Mutating an antibody Fv against a Hymenobacter protein

The target was a carboxypeptidase regulatory-like domain-containing protein from Hymenobacter.

Target sequence: MREQEVVHFRTVPGKAPVLFGQVQAVDDAGRYPMATSSVSVDGKVYYTNALGAYRVPVAVGKHQLVVEHTGVRSSRASVKVEPGDSVQVNFYLRYAD

Starting Fv, numbered sequentially along each chain: VH: QVQLVESGGGVVQPGRSLRLSCAASGFTVSDYFMHWVRQAPGKGLEWVALIPPGEDQNYYADSVKGRFTISRDNSKNTVYLQVNTLRAEDTALYYCARARASRGGRPSFTFAYWGQGTLVTVSS VL: QSVLTQPPSVSAAPGQMVTISCSGSSSKIGRFYFSWYQHLPGTAPKLLIYDNNKRASGIPDRFSGSKSGTSVTLGITGLQTGDEADYYCGTELFYKAKVVFGGGTKLTVL

Structure prediction before any mutation:
């Protein structure tokens, strides 16, 4: 099972790049949005909303994402963002033992 | 040392409003998930609302959604609960609570610090 | 009905041992992390146990927590009259950013 999904969108010339996506816990029965997950982007922490969603404006370049919540294993992603990118990074978290 | 002091409770008629305050010392309220928990007479603890460290969405128990609003004034290091359209079943001792873990890392909703509570009585 | 079920009361003599159970009505409860709170009359609630079995700072080791399946247990040994209180289990429904408590258990030390 894939732990992350990364999709690049080039949407608007000159617009600041954005990282966005959803955080979900996944089991045999389905997917569950993870509200209040911490999403760290280069050490700065944001929290997901009730739909498990986050949106972060970022600079051009490489970025490190770390996603954490109680009850699940942490997940990491590294993405490269180019000028005018909107990059969707979705996280599919496994429960911690 | 961490301290939470609630205020703003009182006796009010049904349909009226109050603003409860939770003055914090020993930590910065914007670094933690802050919560309100209430206890009705003769009943157990009931979670009411939370406000995350950042500018993110607040969350409410179904019993108060649409009537109560949690907020924060970082310059006063204070958390508020606006309690509107009060009903008899809202009569309770209202506690402010701070989560054990700070901003960053794994969120945790265990309540390591509590205030002494402020009493709200809704009586006609 | 409460998502978390606790016995309404338990009792034991000073020096003895008691356990307080907390069980969920859903199989998903088995994934959650549980906490235990002591509530002495006229005081603020006090965190005893977090993450199922970790003692909070300053809590003596005669308090313990354990979890098996959808059920968690608070154990208290060497009972003292000062342990007479209400005890609540709690958990976060992290899918929904909600916190739930059990109905509470009154411990009487006879």
């Amino acid at each position: 099972m894939r732990e992350q999904e990364v999709v690049h969108f080039r949407t608007v010339p000159g617009k600041a790049p954005v990282l966005f996506g959803q955080v979900q816990a996944v089991d045999d029965a389905g997917r569950y949005p993870m509200a209040t997950s911490s999403v760290s982007v280069d050490g700065k922490v944001y929290y997901t909303n009730a739909l498990g969603a986050y949106r972060v404006p970022v600079a051009v370049g490489k970025h490190q994402l770390v996603v954490e919540h109680t009850g699940v294993r942490s997940s990491r992603a590294s993405v490269k963002v180019e000028p005018g990118d909107s990059v969707q990074v979705n996280f599919y978290l496994r429960y911690a033992d | 040392q961490v301290q939470l002091v609630e205020s703003g409770g009182g006796v009010v008629q049904p349909g009226r409003s109050l603003r409860l305050s939770c003055a914090a010392s020993g930590f910065t309220v914007s670094d933690y998930f802050m919560h309100w928990v209430r206890q009705a007479p003769g009943k157990g603890l009931e979670w009411v609302a939370l406000i995350p460290p950042g500018e993110d969405q607040n969350y409410y128990a179904d019993s108060v959604k649409g009537r109560f609003t949690i907020s924060r004034d970082n310059s006063k290091n204070t958390v508020y609960l606006q309690v509107n359209t009060l009903r008899a079943e809202d009569t309770a001792l209202y506690y402010c609570a701070r989560a054990r873990a700070s901003r960053g890392g794994r969120p945790s909703f265990t309540f390591a610090y509590w205030g002494q509570g402020t009493l709200v009585t809704v009586s006609s | 009905q409460s998502v978390l079920t606790q016995p309404p009361s338990v009792s034991a003599a000073p020096g003895q041992m008691v356990t307080i159970s907390c069980s969920g009505s859903s199989s998903k409860i088995g994934r959650f992390y549980f906490s235990w709170y002591q509530h002495l009359p006229g005081t603020a609630p006090k965190l005893l146990i977090y993450d199922n079995n970790k003692r909070a700072s300053g809590i003596p080791d005669r308090f313990s927590g354990s979890k098996s399946g959808t059920s968690v247990t608070l154990g208290i040994t060497g009972l003292q009259t000062g342990d007479e209180a209400d005890y609540y289990c709690g958990t976060e429904l992290f899918y929904k950013a909600k916190v739930v408590f059990g109905g509470g258990t009154k411990l009487t030390v006879l």

All structures and binding changes described here were computed predictions, not measurements.

1. VL F94Y, in CDR-L3, was computed to be neutral, and the starting Fv remained the working design. The phenylalanine had rested against target M34, H69 and Y95. Tyrosine exchanged H69 for target A25 and added a hydrogen bond to target Y95, while VL K28 stopped leaning on target Y32. These gains and losses may have cancelled.

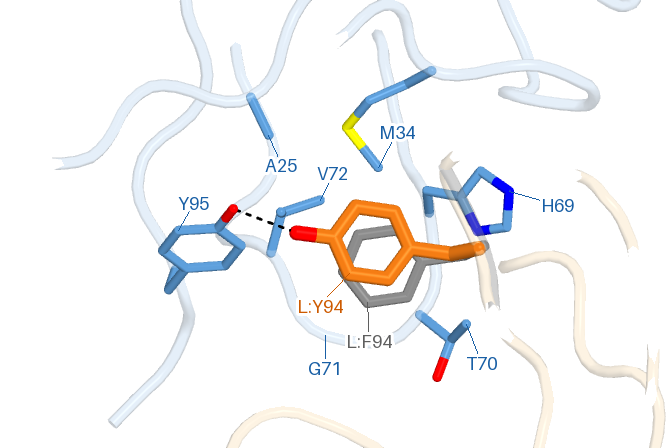
VL F94Y near target A25, M34, H69 and Y95, with the old side chain gray, the new one orange and target residues blue. Each close-up shows one of several predicted models, with close polar atoms joined by dashes; the text counts only contacts that most of the models share.

2. VH F33N, in CDR-H1, was predicted to destabilize the complex severely. The ring had lain against target T36 and Y47, and the variant could not be placed reliably on the target. A small, polar asparagine probably could not replace that broad nonpolar surface.

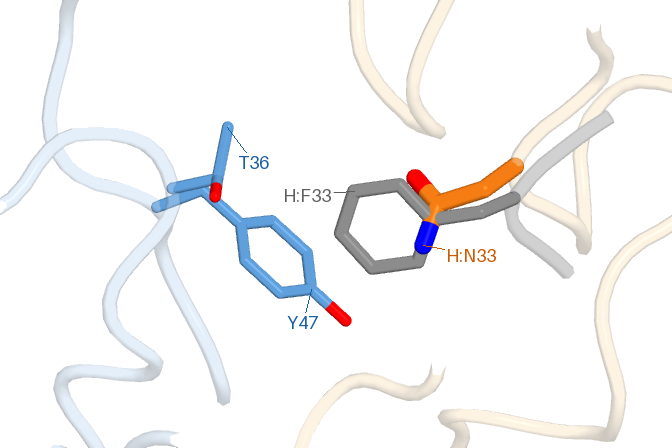
VH F33N beside target T36 and Y47.

3. VH Q57M and Y59V, both in CDR-H2, were disfavored by the calculation. Both original residues had hydrogen-bonded to the backbone of target A50, and VH Y59 had also covered target A35, T36 and A50. Methionine touched target N49 instead, and valine found no lasting partner. Neither new side chain can donate a hydrogen bond, a plausible cost, though their effects were not separated.

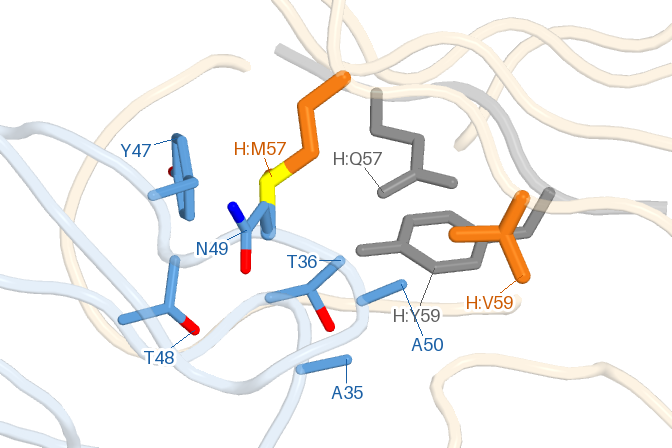
VH Q57M and Y59V with target A35, T36, N49 and A50.

4. VH P107A, in CDR-H3, was computed to be highly unfavorable. Proline had nestled against target S38 and H69, whereas the alanine variant had no dependable binding geometry. Proline's ring both supplies contact surface and restricts the backbone, so its removal may have loosened the loop.

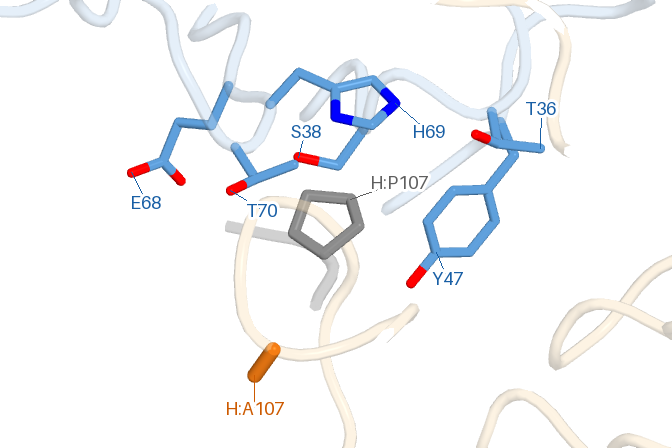
VH P107A, overlaid on the earlier design's pose, near target S38, E68, H69 and T70.

5. VH P107S, at the same position, was strongly disfavored. With the proline's contacts to target S38 and H69 gone, the prediction again settled on no reliable arrangement. A hydroxyl apparently offered no substitute for the ring.

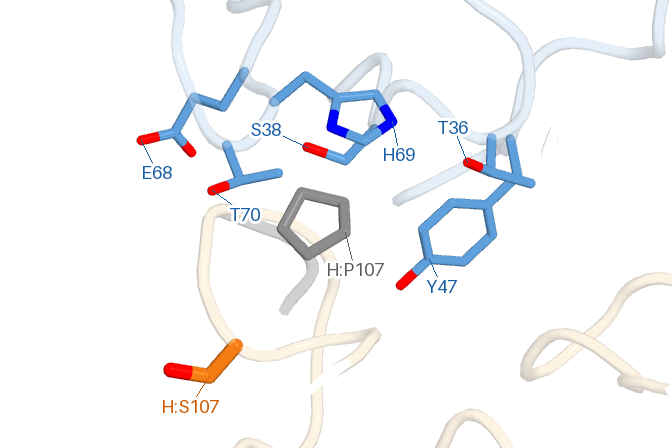
VH P107S, overlaid on the earlier design's pose, near target S38, E68, H69 and T70.

6. VL A97Y, in CDR-L3, was predicted to destabilize the complex greatly. Alanine had only grazed target A35 and T36. The much larger tyrosine may have been hard to accommodate, but the modelled complex was too uncertain to show a cause.

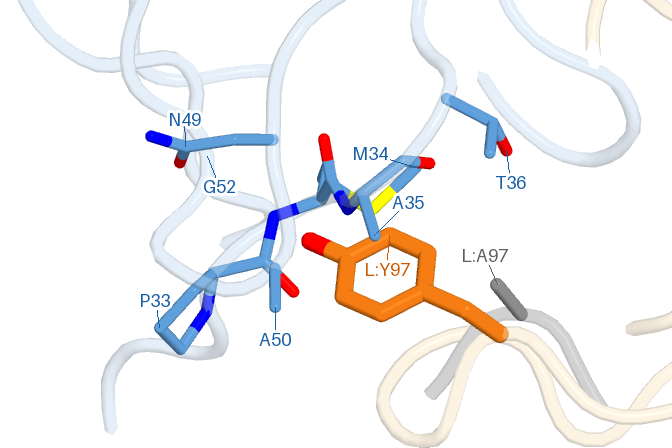
VL A97Y, overlaid on the earlier design's pose, near target A35, T36 and A50.

7. VH G104S in CDR-H3 and VL R31H in CDR-L1 were together predicted to stabilize the complex, and both entered the working design. Histidine gave up arginine's salt bridge to target D27, stayed against target Y95 and hydrogen-bonded to target D97. The glycine had brushed target V45 and Y47; serine held no steady contact, although neighboring VH R103 gained a backbone hydrogen bond to target Y47. Either mutation could have supplied the benefit.

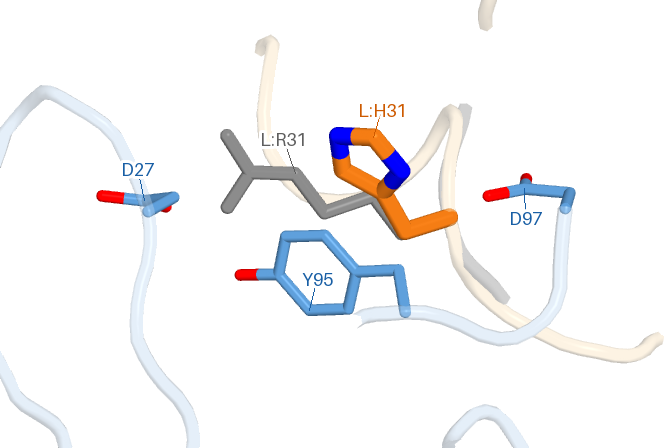
VL R31H with target D27, Y95 and D97.

8. VL Y33W, in CDR-L1, left predicted stability essentially unchanged and was not kept. Tyrosine had touched target G71, and the larger indole reached T70 as well. Elsewhere, new contacts formed with target E68 and H69, but VH R103 lost its hold on target V45 and Y47, perhaps offsetting them.

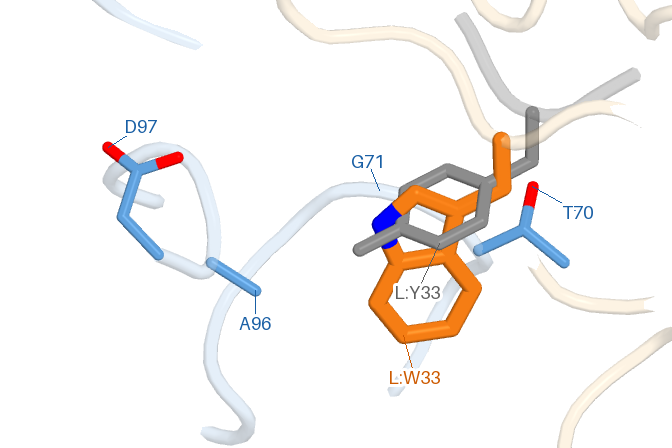
VL Y33W beside target T70 and G71.

9. VL H31L, in CDR-L1, was computed to be very unfavorable. Histidine had contacted target Y95 and hydrogen-bonded to target D97, and leucine yielded no trustworthy model of the complex. Since both arginine and histidine had found an acidic partner, this position seemed to need a polar group.

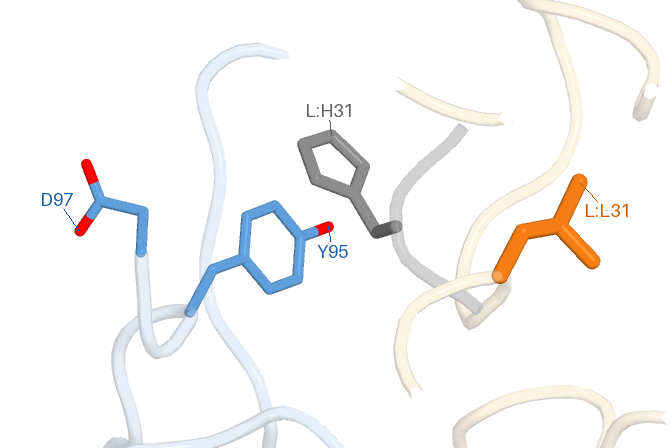
VL H31L beside target Y95 and D97.

10. VL F94Y, tried again in the updated working design, was favored by the calculation and carried forward. Phenylalanine had contacted target M34, H69 and Y95, yet tyrosine made no persistent contact, so its own interactions did not explain the gain. The effect may have been indirect: adjacent VL Y95 gained contacts with target A25 and M34 and a backbone-to-backbone hydrogen bond with target A35. Comparison with trial 1 showed that a mutation's predicted value can depend on the surrounding sequence.

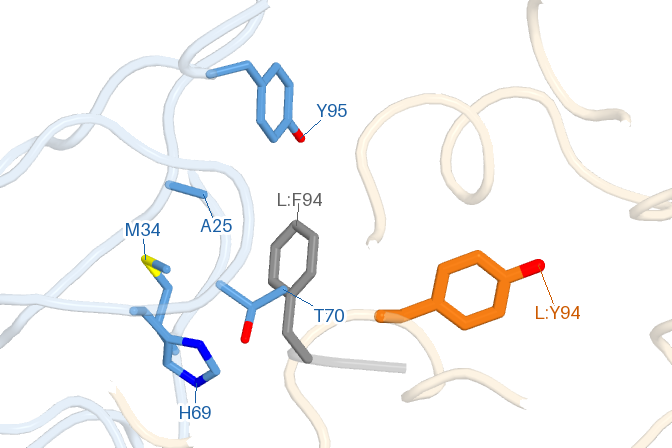
VL F94Y among target A25, M34, H69 and Y95.

11. VL K96W, in CDR-L3, was predicted to destabilize the complex. Lysine had only skimmed target A35, and tryptophan established no regular contact. Its neighbor VL Y95 lost contacts with target A25 and H69 and the backbone bond to target A35, suggesting that the bulky ring disturbed the loop.

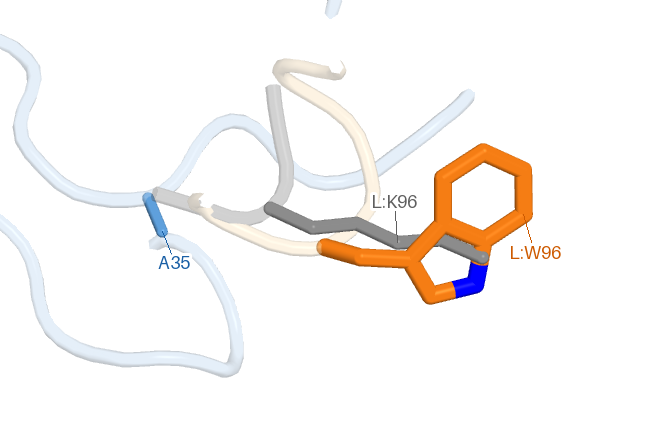
VL K96W beside target A35.

12. VL E92Y, in CDR-L3, was computed to be favorable and joined the working design. Glutamate had scarcely reached target T36 and H69, whereas tyrosine lay against both and hydrogen-bonded to T36. An uncharged ring with a polar tip probably filled this space better. VH P107 also regained contacts with target S38 and E68 and a backbone bond with target T70, while VL Y95 lost the interactions gained in trial 10.

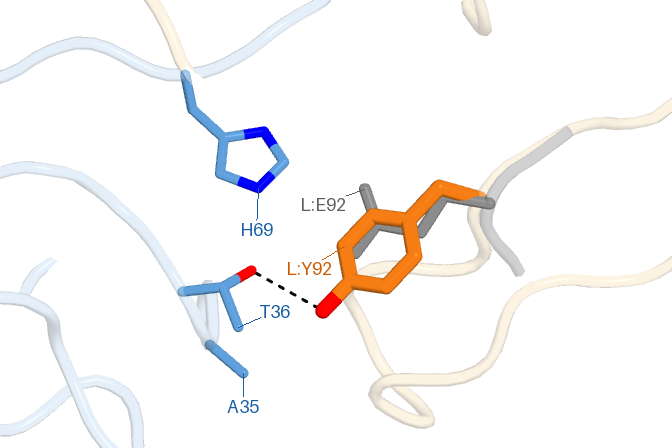
VL E92Y with target A35, T36 and H69.

13. VH S108I in CDR-H3, combined with VL Y95T in CDR-L3, was heavily disfavored by the calculation. The serine had lightly touched target T70, and the tyrosine target P33. Isoleucine found no stable partner, while threonine met target Y32. Despite new hydrogen bonds elsewhere, VH contacts with target Y47, E68 and T70 were lost. One or both original residues may have helped position the loops.

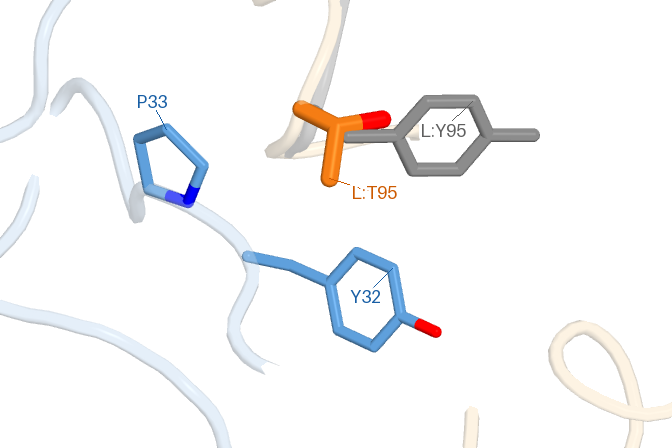
VL Y95T beside target Y32 and P33.

14. VH P53L and D56Y, in CDR-H2, were predicted to destabilize the complex markedly. Both positions touched target Y47 before and after, and the new tyrosine added target Y46, so local contacts did not explain the result. Farther away, VH P107 lost its interactions with target E68 and T70, and VH F109 left target T36. The added bulk may have shifted how CDR-H3 sat.

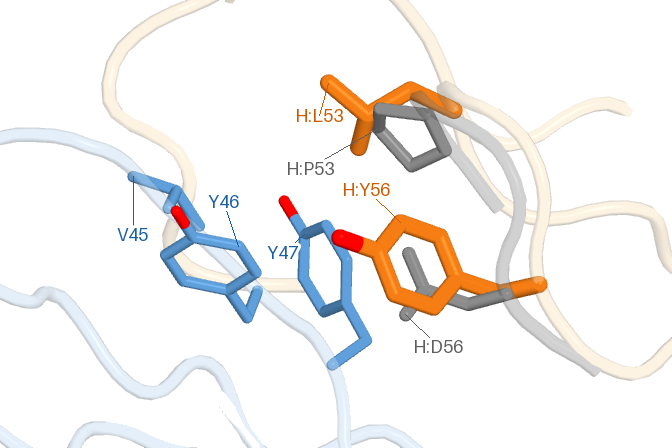
VH P53L and D56Y with target V45, Y46 and Y47.

15. VL Y94F and A97Y, in CDR-L3, were computed to be unfavorable. In the working design, VL Y94 by now sat against target A25, M34 and Y95 and hydrogen-bonded to the last of these. Phenylalanine kept the contacts but lacked the bond. VL Y97 pressed against target A35 and A50, where alanine had just grazed A35. Tyrosine could therefore be placed there, but its bulk, the missing hydroxyl at VL 94, or both probably carried a cost.

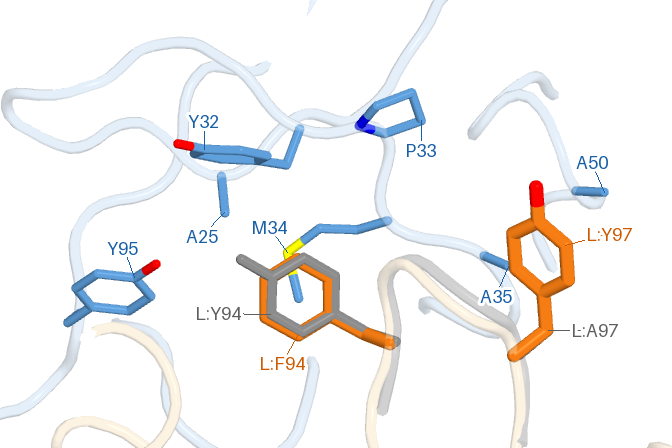
VL Y94F and A97Y among target A25, M34, A35, A50 and Y95.

16. VH F33Y in CDR-H1 and VH P107Q in CDR-H3 were strongly disfavored by the calculation. Tyrosine preserved phenylalanine's contacts with target T36 and Y47 and added a hydrogen bond to the T36 backbone. Glutamine lost proline's contacts with target S38 and E68 and its backbone bond with target T70, and VH R106 came away from target H69 and T70. Trials 4 and 5 made proline loss the likelier cause, though VH F33Y was never tested alone.

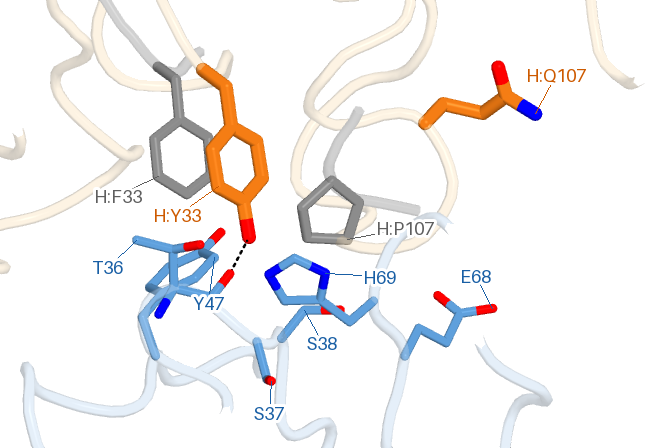
VH F33Y and P107Q with target T36, S38, Y47 and E68.

17. VL H31R and Y94F, restoring starting residues in CDR-L1 and CDR-L3, were predicted to destabilize the complex. Arginine recovered the salt bridge to target D27 but lost histidine's bond to target D97, and VL K28 lost its own salt bridge to D27. Phenylalanine stayed against target A25, M34 and Y95 without tyrosine's hydrogen bond. The pair thus seemed to surrender hydrogen bonds merely to exchange salt bridges, with neither mutation's share isolated.

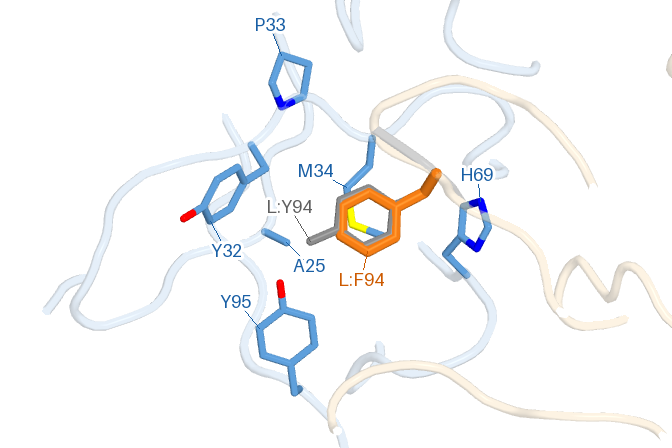
VL Y94F near target A25, M34 and Y95.

The best design was the working design from trial 12, carrying VH G104S and VL R31H, E92Y and F94Y. It was predicted to form a far more stable complex than the starting Fv, and its interface was modelled with confidence.

Final sequence: VH: QVQLVESGGGVVQPGRSLRLSCAASGFTVSDYFMHWVRQAPGKGLEWVALIPPGEDQNYYADSVKGRFTISRDNSKNTVYLQVNTLRAEDTALYYCARARASRSGRPSFTFAYWGQGTLVTVSS VL: QSVLTQPPSVSAAPGQMVTISCSGSSSKIGHFYFSWYQHLPGTAPKLLIYDNNKRASGIPDRFSGSKSGTSVTLGITGLQTGDEADYYCGTYLYYKAKVVFGGGTKLTVL

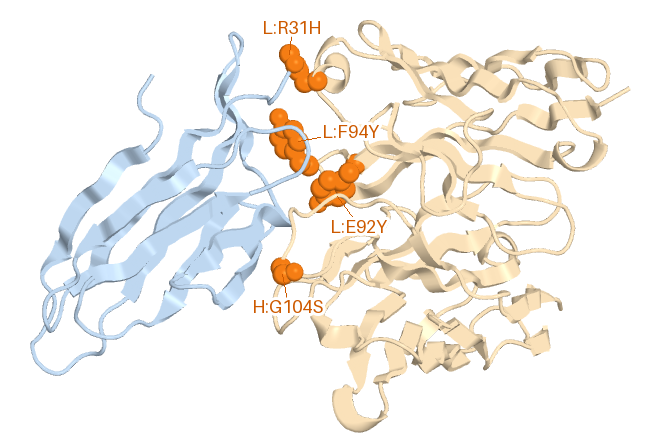
The whole final complex, with the target pale blue, the binder pale orange and side chains that differ from the start as orange spheres.

On VH, the predictions favored keeping the original contact residues: an aromatic ring at 33 against target T36 and Y47, hydrogen-bonding Q57 and Y59 at the backbone of target A50, and compact P53 and D56 beside target Y47. They consistently preferred proline at VH 107, which, with VH R106 and F109, covered target T36, S38 and the stretch from E68 to T70.

On VL, they favored rings that can also hydrogen-bond: tyrosine at 92 for target T36 and H69, and tyrosine at 94 for target A25, M34 and Y95, the latter only once the trial 7 mutations were present. Histidine at VL 31, facing target Y95 and D97, was favored alongside VH G104S.

The predictions argued against replacing VH P107, putting a small polar residue at VH 33 or a purely nonpolar one at VL 31, and adding large aromatics at VL 96 or 97. They also disfavored enlarging VH 53 and 56 together, and pairing VH S108I with VL Y95T. An extra local contact was often of no predicted benefit when established contacts were lost elsewhere.